Engineer: A phenylalanine on a strand of the target lies beneath a helix of our 85-residue minibinder. The target is BUD32, an EKC/KEOPS complex subunit from sordariomyceta.

Target sequence: MEIVETAEAFKRGADGKLYFHHTEGIVRYENKVFTARWNGREITPVEFAHLENPVLLETEDRGPLVKPSWTLAPPDGSYYIKTPSLSAYQGDVQNLILREIETYETLKQYPHPNIIHYYGYREKNGRVSGLCLQQCATTLAEMVDPGHLNKSEFLSSGRLLVDDTIRLNDIRSAIHHLHSLGLVHNDITPSNIFIAEDGKLVLGDFDSSCRNGTPLSDVSTGTKRTHGWHDPDVSVASQKNDLDAVDELDTWLFGSSDEDFLFK

Starting binder: MKKLMRYVFKYDGKPFSEEEKRILANATVARTEDFDPEEDDFKELIEELLELFNELYEKYDFSNVIVGITEDDNGELVFTFRFIR

Predicted complex (target, then binder):
Amino acid sequence: MEIVETAEAFKRGADGKLYFHHTEGIVRYENKVFTARWNGREITPVEFAHLENPVLLETEDRGPLVKPSWTLAPPDGSYYIKTPSLSAYQGDVQNLILREIETYETLKQYPHPNIIHYYGYREKNGRVSGLCLQQCATTLAEMVDPGHLNKSEFLSSGRLLVDDTIRLNDIRSAIHHLHSLGLVHNDITPSNIFIAEDGKLVLGDFDSSCRNGTPLSDVSTGTKRTHGWHDPDVSVASQKNDLDAVDELDTWLFGSSDEDFLFK
Amino acid sequence: MKKLMRYVFKYDGKPFSEEEKRILANATVARTEDFDPEEDDFKELIEELLELFNELYEKYDFSNVIVGITEDDNGELVFTFRFIR
Repeated sequence: MEIVETAEAFKRGADGKLYFHHTEGIVRYENKVFTARWNGREITPVEFAHLENPVLLETEDRGPLVKPSWTLAPPDGSYYIKTPSLSAYQGDVQNLILREIETYETLKQYPHPNIIHYYGYREKNGRVSGLCLQQCATTLAEMVDPGHLNKSEFLSSGRLLVDDTIRLNDIRSAIHHLHSLGLVHNDITPSNIFIAEDGKLVLGDFDSSCRNGTPLSDVSTGTKRTHGWHDPDVSVASQKNDLDAVDELDTWLFGSSDEDFLFK
Repeated sequence: MKKLMRYVFKYDGKPFSEEEKRILANATVARTEDFDPEEDDFKELIEELLELFNELYEKYDFSNVIVGITEDDNGELVFTFRFIR
């Protein structure tokens, strides 16, 4: 038995305070995946029989039926193959994949050299099993900040790994292209800018992407929010959010003072 | 070594208002800004966040919260909060 993922559940007591109630887990057992729980916070069960309320979590054949309008990835390619997390199968994983495919099919129809390339889907039993993307060497974050400093510490660190190969205007061009398609990225961060094998910057990770003007409450997975890289007061997807985030990235890489940061 | 933090709020039943979501997101960011996963204890962080949520949401009727902390493929911390009303 392998415990893959855990979460702690807290319940409101009679005094109005939240108290630990149980641990939830995602568990692999006999080539199947289960959701289960146990009462210990510190003690992890070693045997499947000690789990409470084990429920089979179906993970196969959960993707949407393939459509003729979608692109099948060539079988011989070398790709990064994106698949849903195990926890995504507890919810509406078909709509998650549908939204991602529609975004990537649009990007493929209108390509840009600084946007991650989408090659198409992988198929199993007539359903989507994964999304085939351009492989990249690393992220901008790993390239310039392998120490994972907070924004102010990085700015004051001397930024010794930042050099002139980092062409932010290429990312600005990618963002303007994306905006011309009516889309916003919503999660512009150093970790979502990838370094391609030829050294070019490519914008990736479109999990938060949606049409300009979409209320953030309508995103089915909730809005991913990376600390220090978004305006917490906005409630709609807007092109301004992407533009402000790339200006924040400019300050992070090349700015002189942390007082110039837009996001705190 | 500090890591970039991401968070996900999930709602079961009646969703929080946009104002409630903003307050919750800002409070979570403020409490996690200085967290160091190599030096600090996740258990203590979760308890601090729950006390903060309890202060912010005494007037907002939720019975349970489920808290997960994971790392994504890039080594970034992902905090998942599922509120049950």

Analyst: That is target F10, covered by binder I46 and L50. The binder's second strand pairs with target E8 through R12, and its first with target R225 and H227. Every structure and binding outcome here is computed, not measured. Each trial edits the best design so far, called the parent.

Engineer: Binder E18, in the first helix, hydrogen-bonds to target S217. Is E18D bad news for binding?

Analyst: Neither good nor bad, by prediction. The shorter aspartate only grazes target S217, suggesting that bond is worth little. The parent stays.

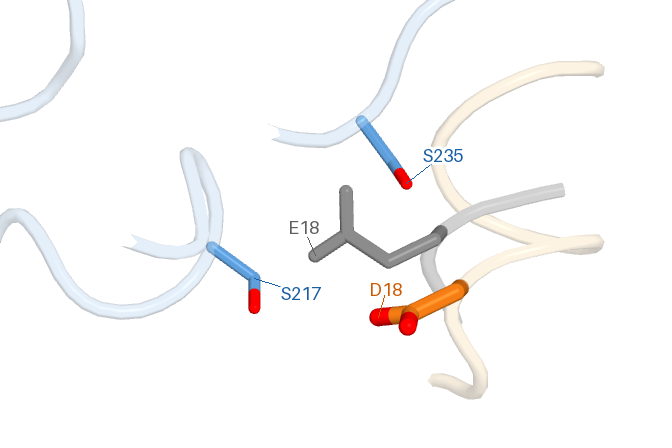
Binder edit E18D, old side chain gray and new orange, with target S217 and S235 in blue. Here and below, any dashes link polar atoms that lie close in one sampled model; some don't hold up in repeat predictions, and the text doesn't count them.

Engineer: Binder K2, in the opening loop, shares a backbone hydrogen bond with target H148, and binder N26, in the first helix, rests against target P232. Suppose K2T and N26F are introduced. What happens?

Analyst: Little change is predicted, so neither is kept. Binder T2 bonds to the backbone of target N150 instead, while binder F26 finds no lasting partner for its ring.

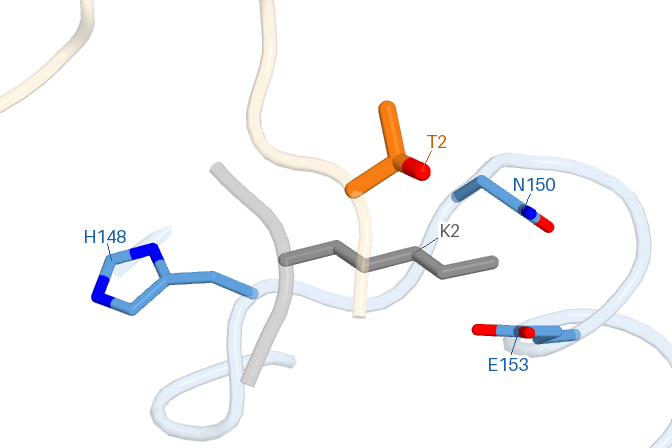
Binder edit K2T with target H148, N150 and E153.

Engineer: Binder M5, in the first strand, pairs with the backbone of target H227, and binder N64, in the second, touches target K11. Would M5N with N64S raise or lower binding relative to the parent?

Analyst: Raise it, the predictions say, and both edits carry forward. Both contacts persist, so they don't explain the gain, and neither edit can be credited alone.

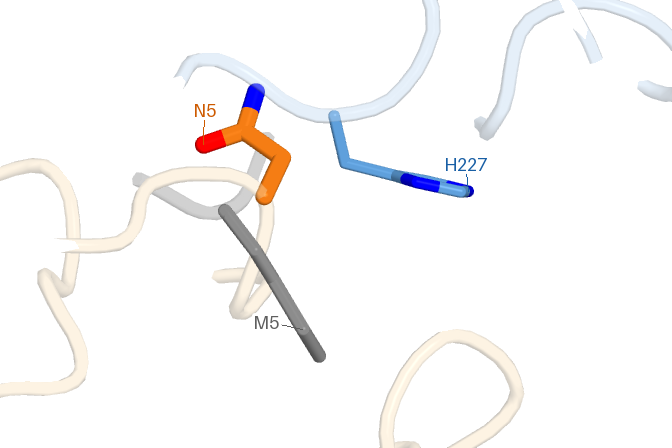
Binder edit M5N with target H227.

Engineer: Binder K21, in the first helix, leans on target S217, and binder V65, in the second strand, pairs with the backbone of target F10. Judge K21M with V65E: does binding drop?

Analyst: Yes, predicted binding drops sharply, and the parent stays. No reliable pose emerges. A charge beside the ring of target F10 could disrupt the strand pairing, though K21M may contribute.

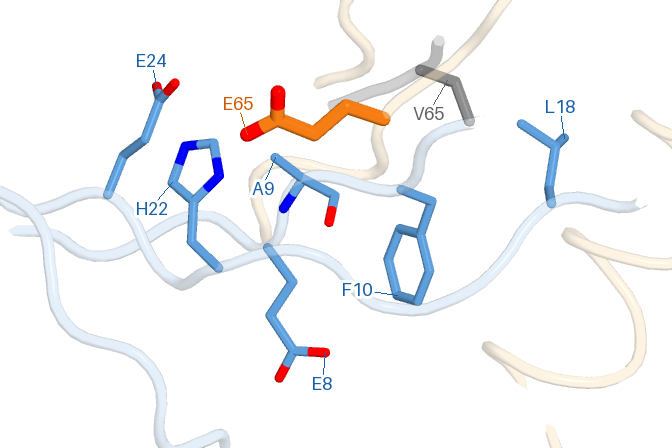
Binder edit V65E, laid onto the parent's pose, with target E8, A9, F10 and L18.

Engineer: Binder Y7, in the first strand, pairs with the backbone of target R225 and lies against target H227. Binder D73, in a loop, hydrogen-bonds to target Y80. Are Y7Q and D73M bad news?

Analyst: Yes, very bad in the prediction, and both are dropped. The pose shifts, binder Q7 merely brushes target T223, and binder M73 has no stable contact. Binder N5 also loses its backbone bond to target H227. The tyrosine may hold this strand in place, but its effect isn't isolated.

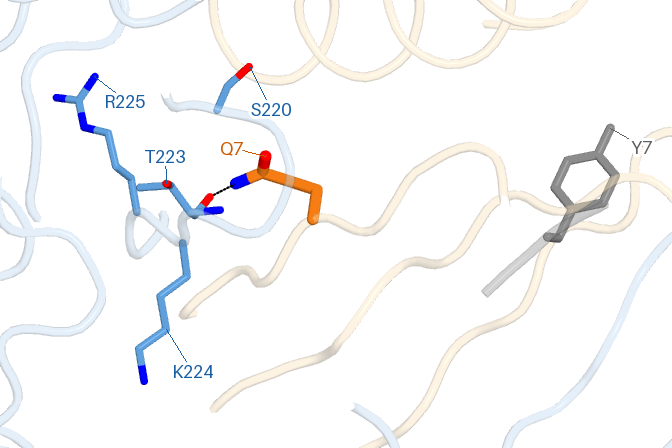
Binder edit Y7Q, the parent laid onto the new pose, with target T223, K224 and R225.

Engineer: Binder K10, in the first strand, only grazes target T221. Suppose we introduce K10E. What happens to binding?

Analyst: It is predicted to improve, and K10E joins the parent. Binder E10 still hardly reaches target T221, while binder K43 gains a salt bridge with target E8. An acid may better suit a strand that runs along target K224 and R225, but no direct contact shows that.

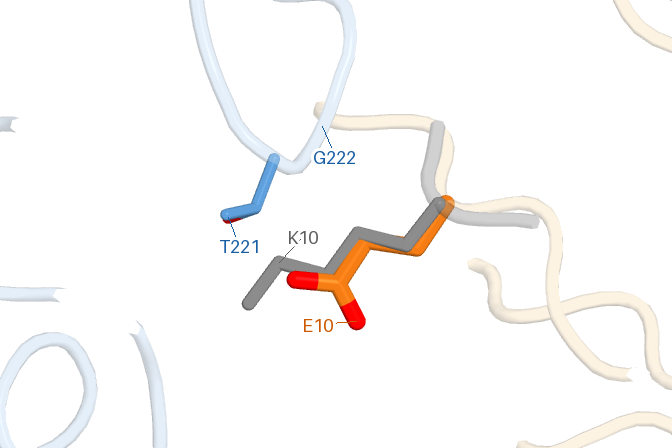
Binder edit K10E with target T221 and G222.

Engineer: In the second strand, binder I66 sits against target A9, and binder G68 skims target T6 and A7. Should I66A with G68E raise or lower binding?

Analyst: Lower it greatly, as modelled, so the parent stands. Binder A66 scarcely reaches target E8 and A9. Binder E68 meets target A7 but lies near the acidic target E5. Lost packing and charge repulsion are both plausible causes.

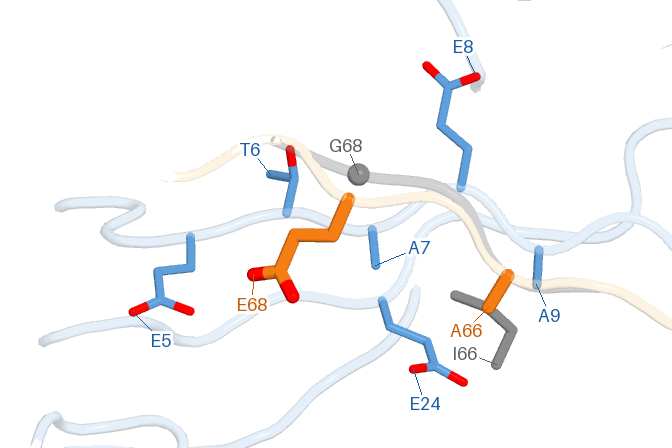
Binder edits I66A and G68E with target E5, A7, E8 and A9.

Engineer: In the first strand, binder N5 bonds to the backbone of target H227 through both backbone and side chain, and binder F9 lies on target R225. Judge N5M with F9W: does binding drop?

Analyst: No, predicted binding climbs, and both are kept. Binder W9 covers target T223 and R225 and adds a backbone bond to that threonine. The restored binder M5 retains the backbone pairing. The larger ring plausibly helps extend the paired strand, though the edits aren't separated.

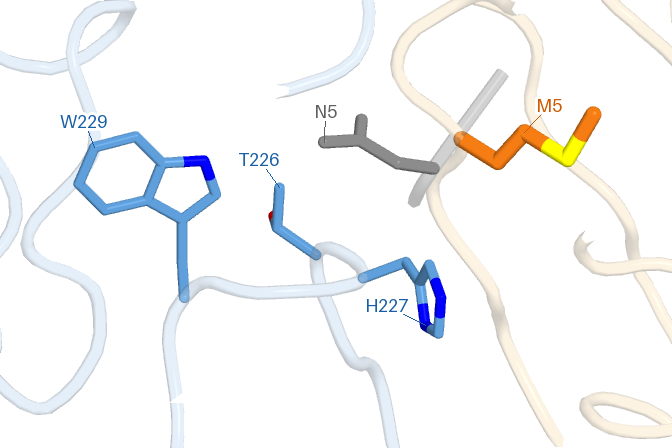
Binder edit N5M with target T226, H227 and W229.

Engineer: Binder F62, in the loop before the second strand, touches target L18 and bonds through its backbone to target R12. Binder G68 still skims target T6 and A7. Are F62T and G68W bad news?

Analyst: Yes, predicted binding is far weaker, and neither is kept. Binder T62 holds the bond but loses target L18, binder W68 presses on target A7, and the pose moves. Losing one ring, or forcing another where glycine fits, could be responsible.

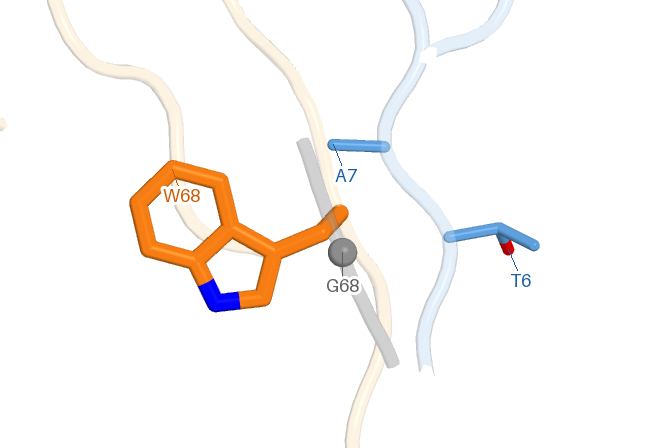
Binder edit G68W with target T6 and A7.

Engineer: Binder L4, in the opening loop, pairs with the backbone of target H148 and touches target T226. Suppose L4F goes in. What follows?

Analyst: Probably little change in computed binding, so leucine stays. Binder F4 keeps those contacts and also reaches target T189, P190 and W229. Touching more surface brings no evident benefit here.

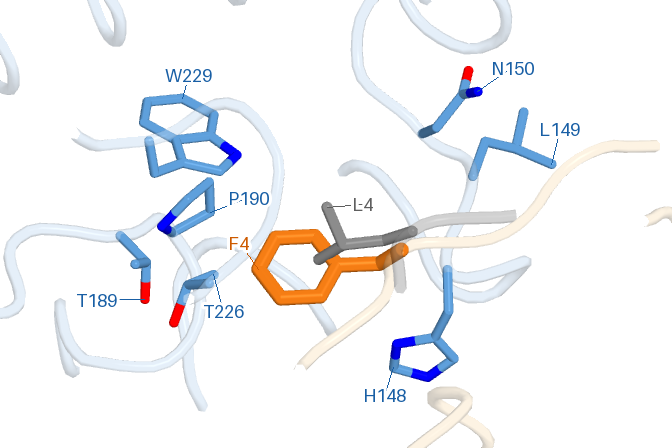
Binder edit L4F with target H148, T189, P190, T226 and W229.

Engineer: Binder V29, in the first helix, brushes target R225 and H227. Binder N74, in a loop, bonds through its backbone to target H148. Would V29T with N74L raise or lower binding?

Analyst: Neither, by prediction, and the parent is unchanged. Binder T29 rests on target H227, and binder L74 keeps the bond. Threonine resembles valine in shape, and a backbone bond needs no particular side chain, which may explain the tolerance.

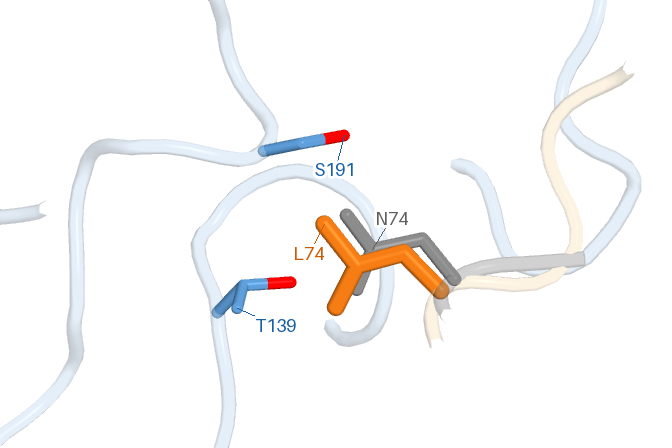
Binder edit N74L with target T139 and S191.

Engineer: Binder V8, in the first strand, lies against target K224, and binder E18 now only grazes target S217. Judge V8A with E18Q: does binding drop?

Analyst: No, it is predicted to hold steady, and neither edit is adopted. Binder A8 just brushes target T223 and K224, and binder Q18 remains at the fringe of target S217. The valine's packing seems dispensable.

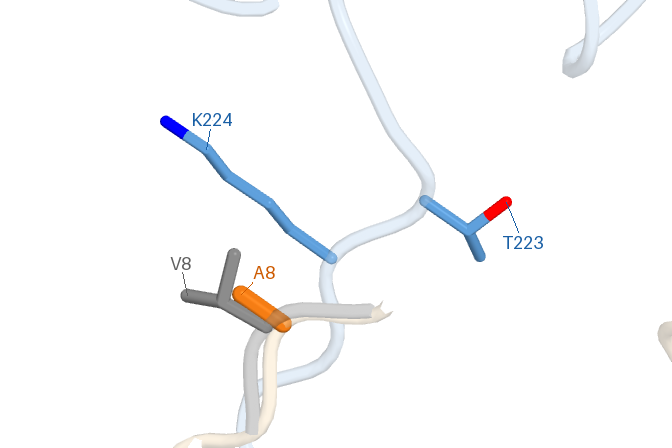
Binder edit V8A with target T223 and K224.

Engineer: Binder K3, in the opening loop, hydrogen-bonds to the backbone of target G147, and binder F62 contacts target R12 and L18. Are K3S and F62W bad news?

Analyst: Yes, a large loss is predicted, so the parent stays. Binder S3 pairs with the backbone of target H148 and touches target L149, while binder M1 and K2 lose contacts. Binder W62 still meets target L18 but loses the bond to target R12. Tryptophan may be too bulky there, or the rearranged opening loop may be costly.

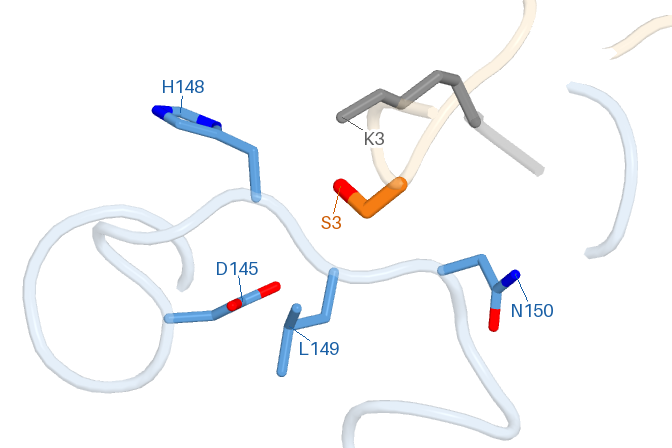
Binder edit K3S, the parent laid onto the new pose, with target H148, L149 and N150.

Engineer: In the first helix, binder A25 lightly touches target R225, and binder V29 skims target R225 and H227. Suppose A25S and V29S are introduced. What happens?

Analyst: Expected binding hardly changes, and neither carries forward. Binder S25 hydrogen-bonds to target R225, while binder S29 makes no consistent contact. The changes may offset each other, or both may matter little.

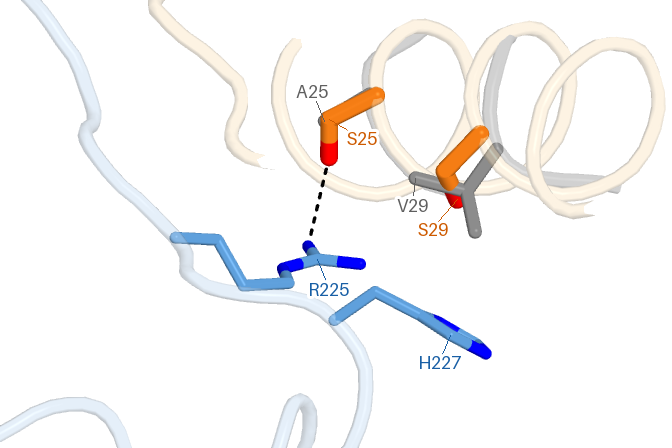
Binder edits V29S and A25S with target R225 and H227.

Engineer: Binder Y7 still engages target R225 and H227. Binder N54, in the second helix, touches target L18 and bonds to its backbone. Would Y7E with N54D raise or lower binding?

Analyst: Lower it steeply, by prediction, and both are discarded. The pose shifts, leaving binder E7 just grazing target G222 and T223. Binder D54 keeps its bond and rests against target K17. The resemblance to the Y7Q variant points to the missing tyrosine, although both trials include a second edit.

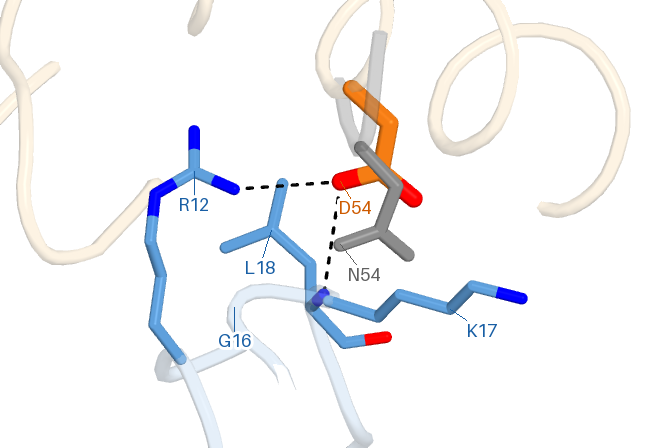
Binder edit N54D with target R12, G16, K17 and L18.

Engineer: Binder K2 now pairs with the backbone of target N150 and lies against target E153. Judge K2R: does binding drop?

Analyst: No, modelled binding holds, and lysine stays. Binder R2 makes the same contacts, as seems reasonable for another long, positive side chain.

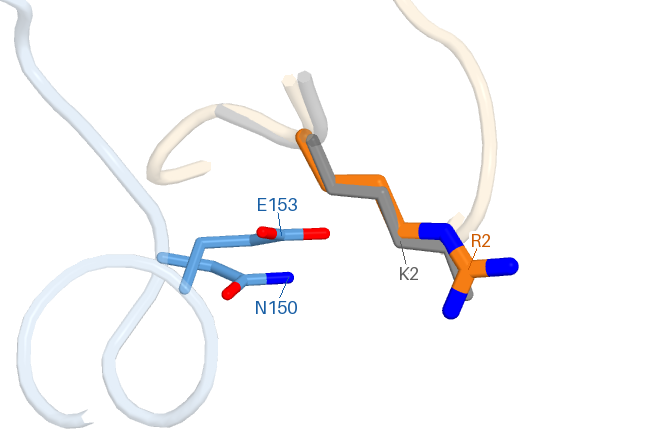
Binder edit K2R with target N150 and E153.

Engineer: Which design comes out best overall?

Analyst: The one carrying F9W, K10E and N64S, with binder M5 as it began. Its predicted binding is far better than the start's, and its interface is modelled with confidence.

Best binder: MKKLMRYVWEYDGKPFSEEEKRILANATVARTEDFDPEEDDFKELIEELLELFNELYEKYDFSSVIVGITEDDNGELVFTFRFIR

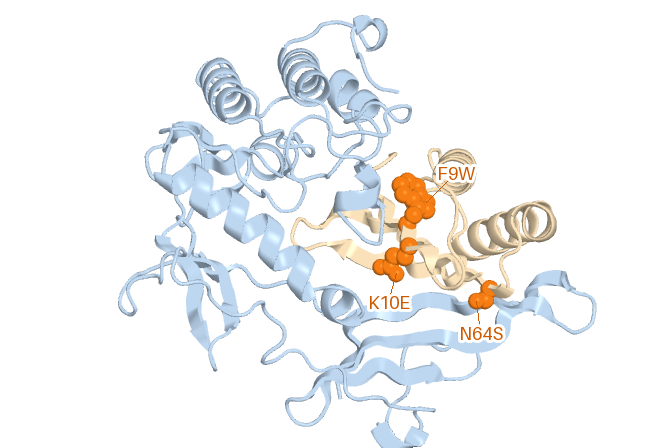
The whole complex, target pale blue and binder pale orange, with the side chains changed by F9W, K10E and N64S as orange spheres.

Engineer: What does this target want from a binder?

Analyst: The predictions favor two stretches of backbone pairing, each supported by side-chain packing. Along target T223 to H227, they favor aromatic binder Y7 and W9, followed by glutamate rather than lysine at binder position 10. Along target E8 to R12, they favor nonpolar binder V65, I66 and V67, flanked by small S64 and G68. Binder I46, L50 and F62 cover the hydrophobic patch of target F10 and L18. Only K10E is isolated as a gain, so the rest is inferred from paired edits and contacts.

The predictions tolerate several changes in the binder's first helix and at its positions 2, 4 and 8. With the same caution about pairs, they argue against replacing binder Y7 or F62, putting a charge at binder V65, trimming binder I66, or adding bulk or an acid at binder G68.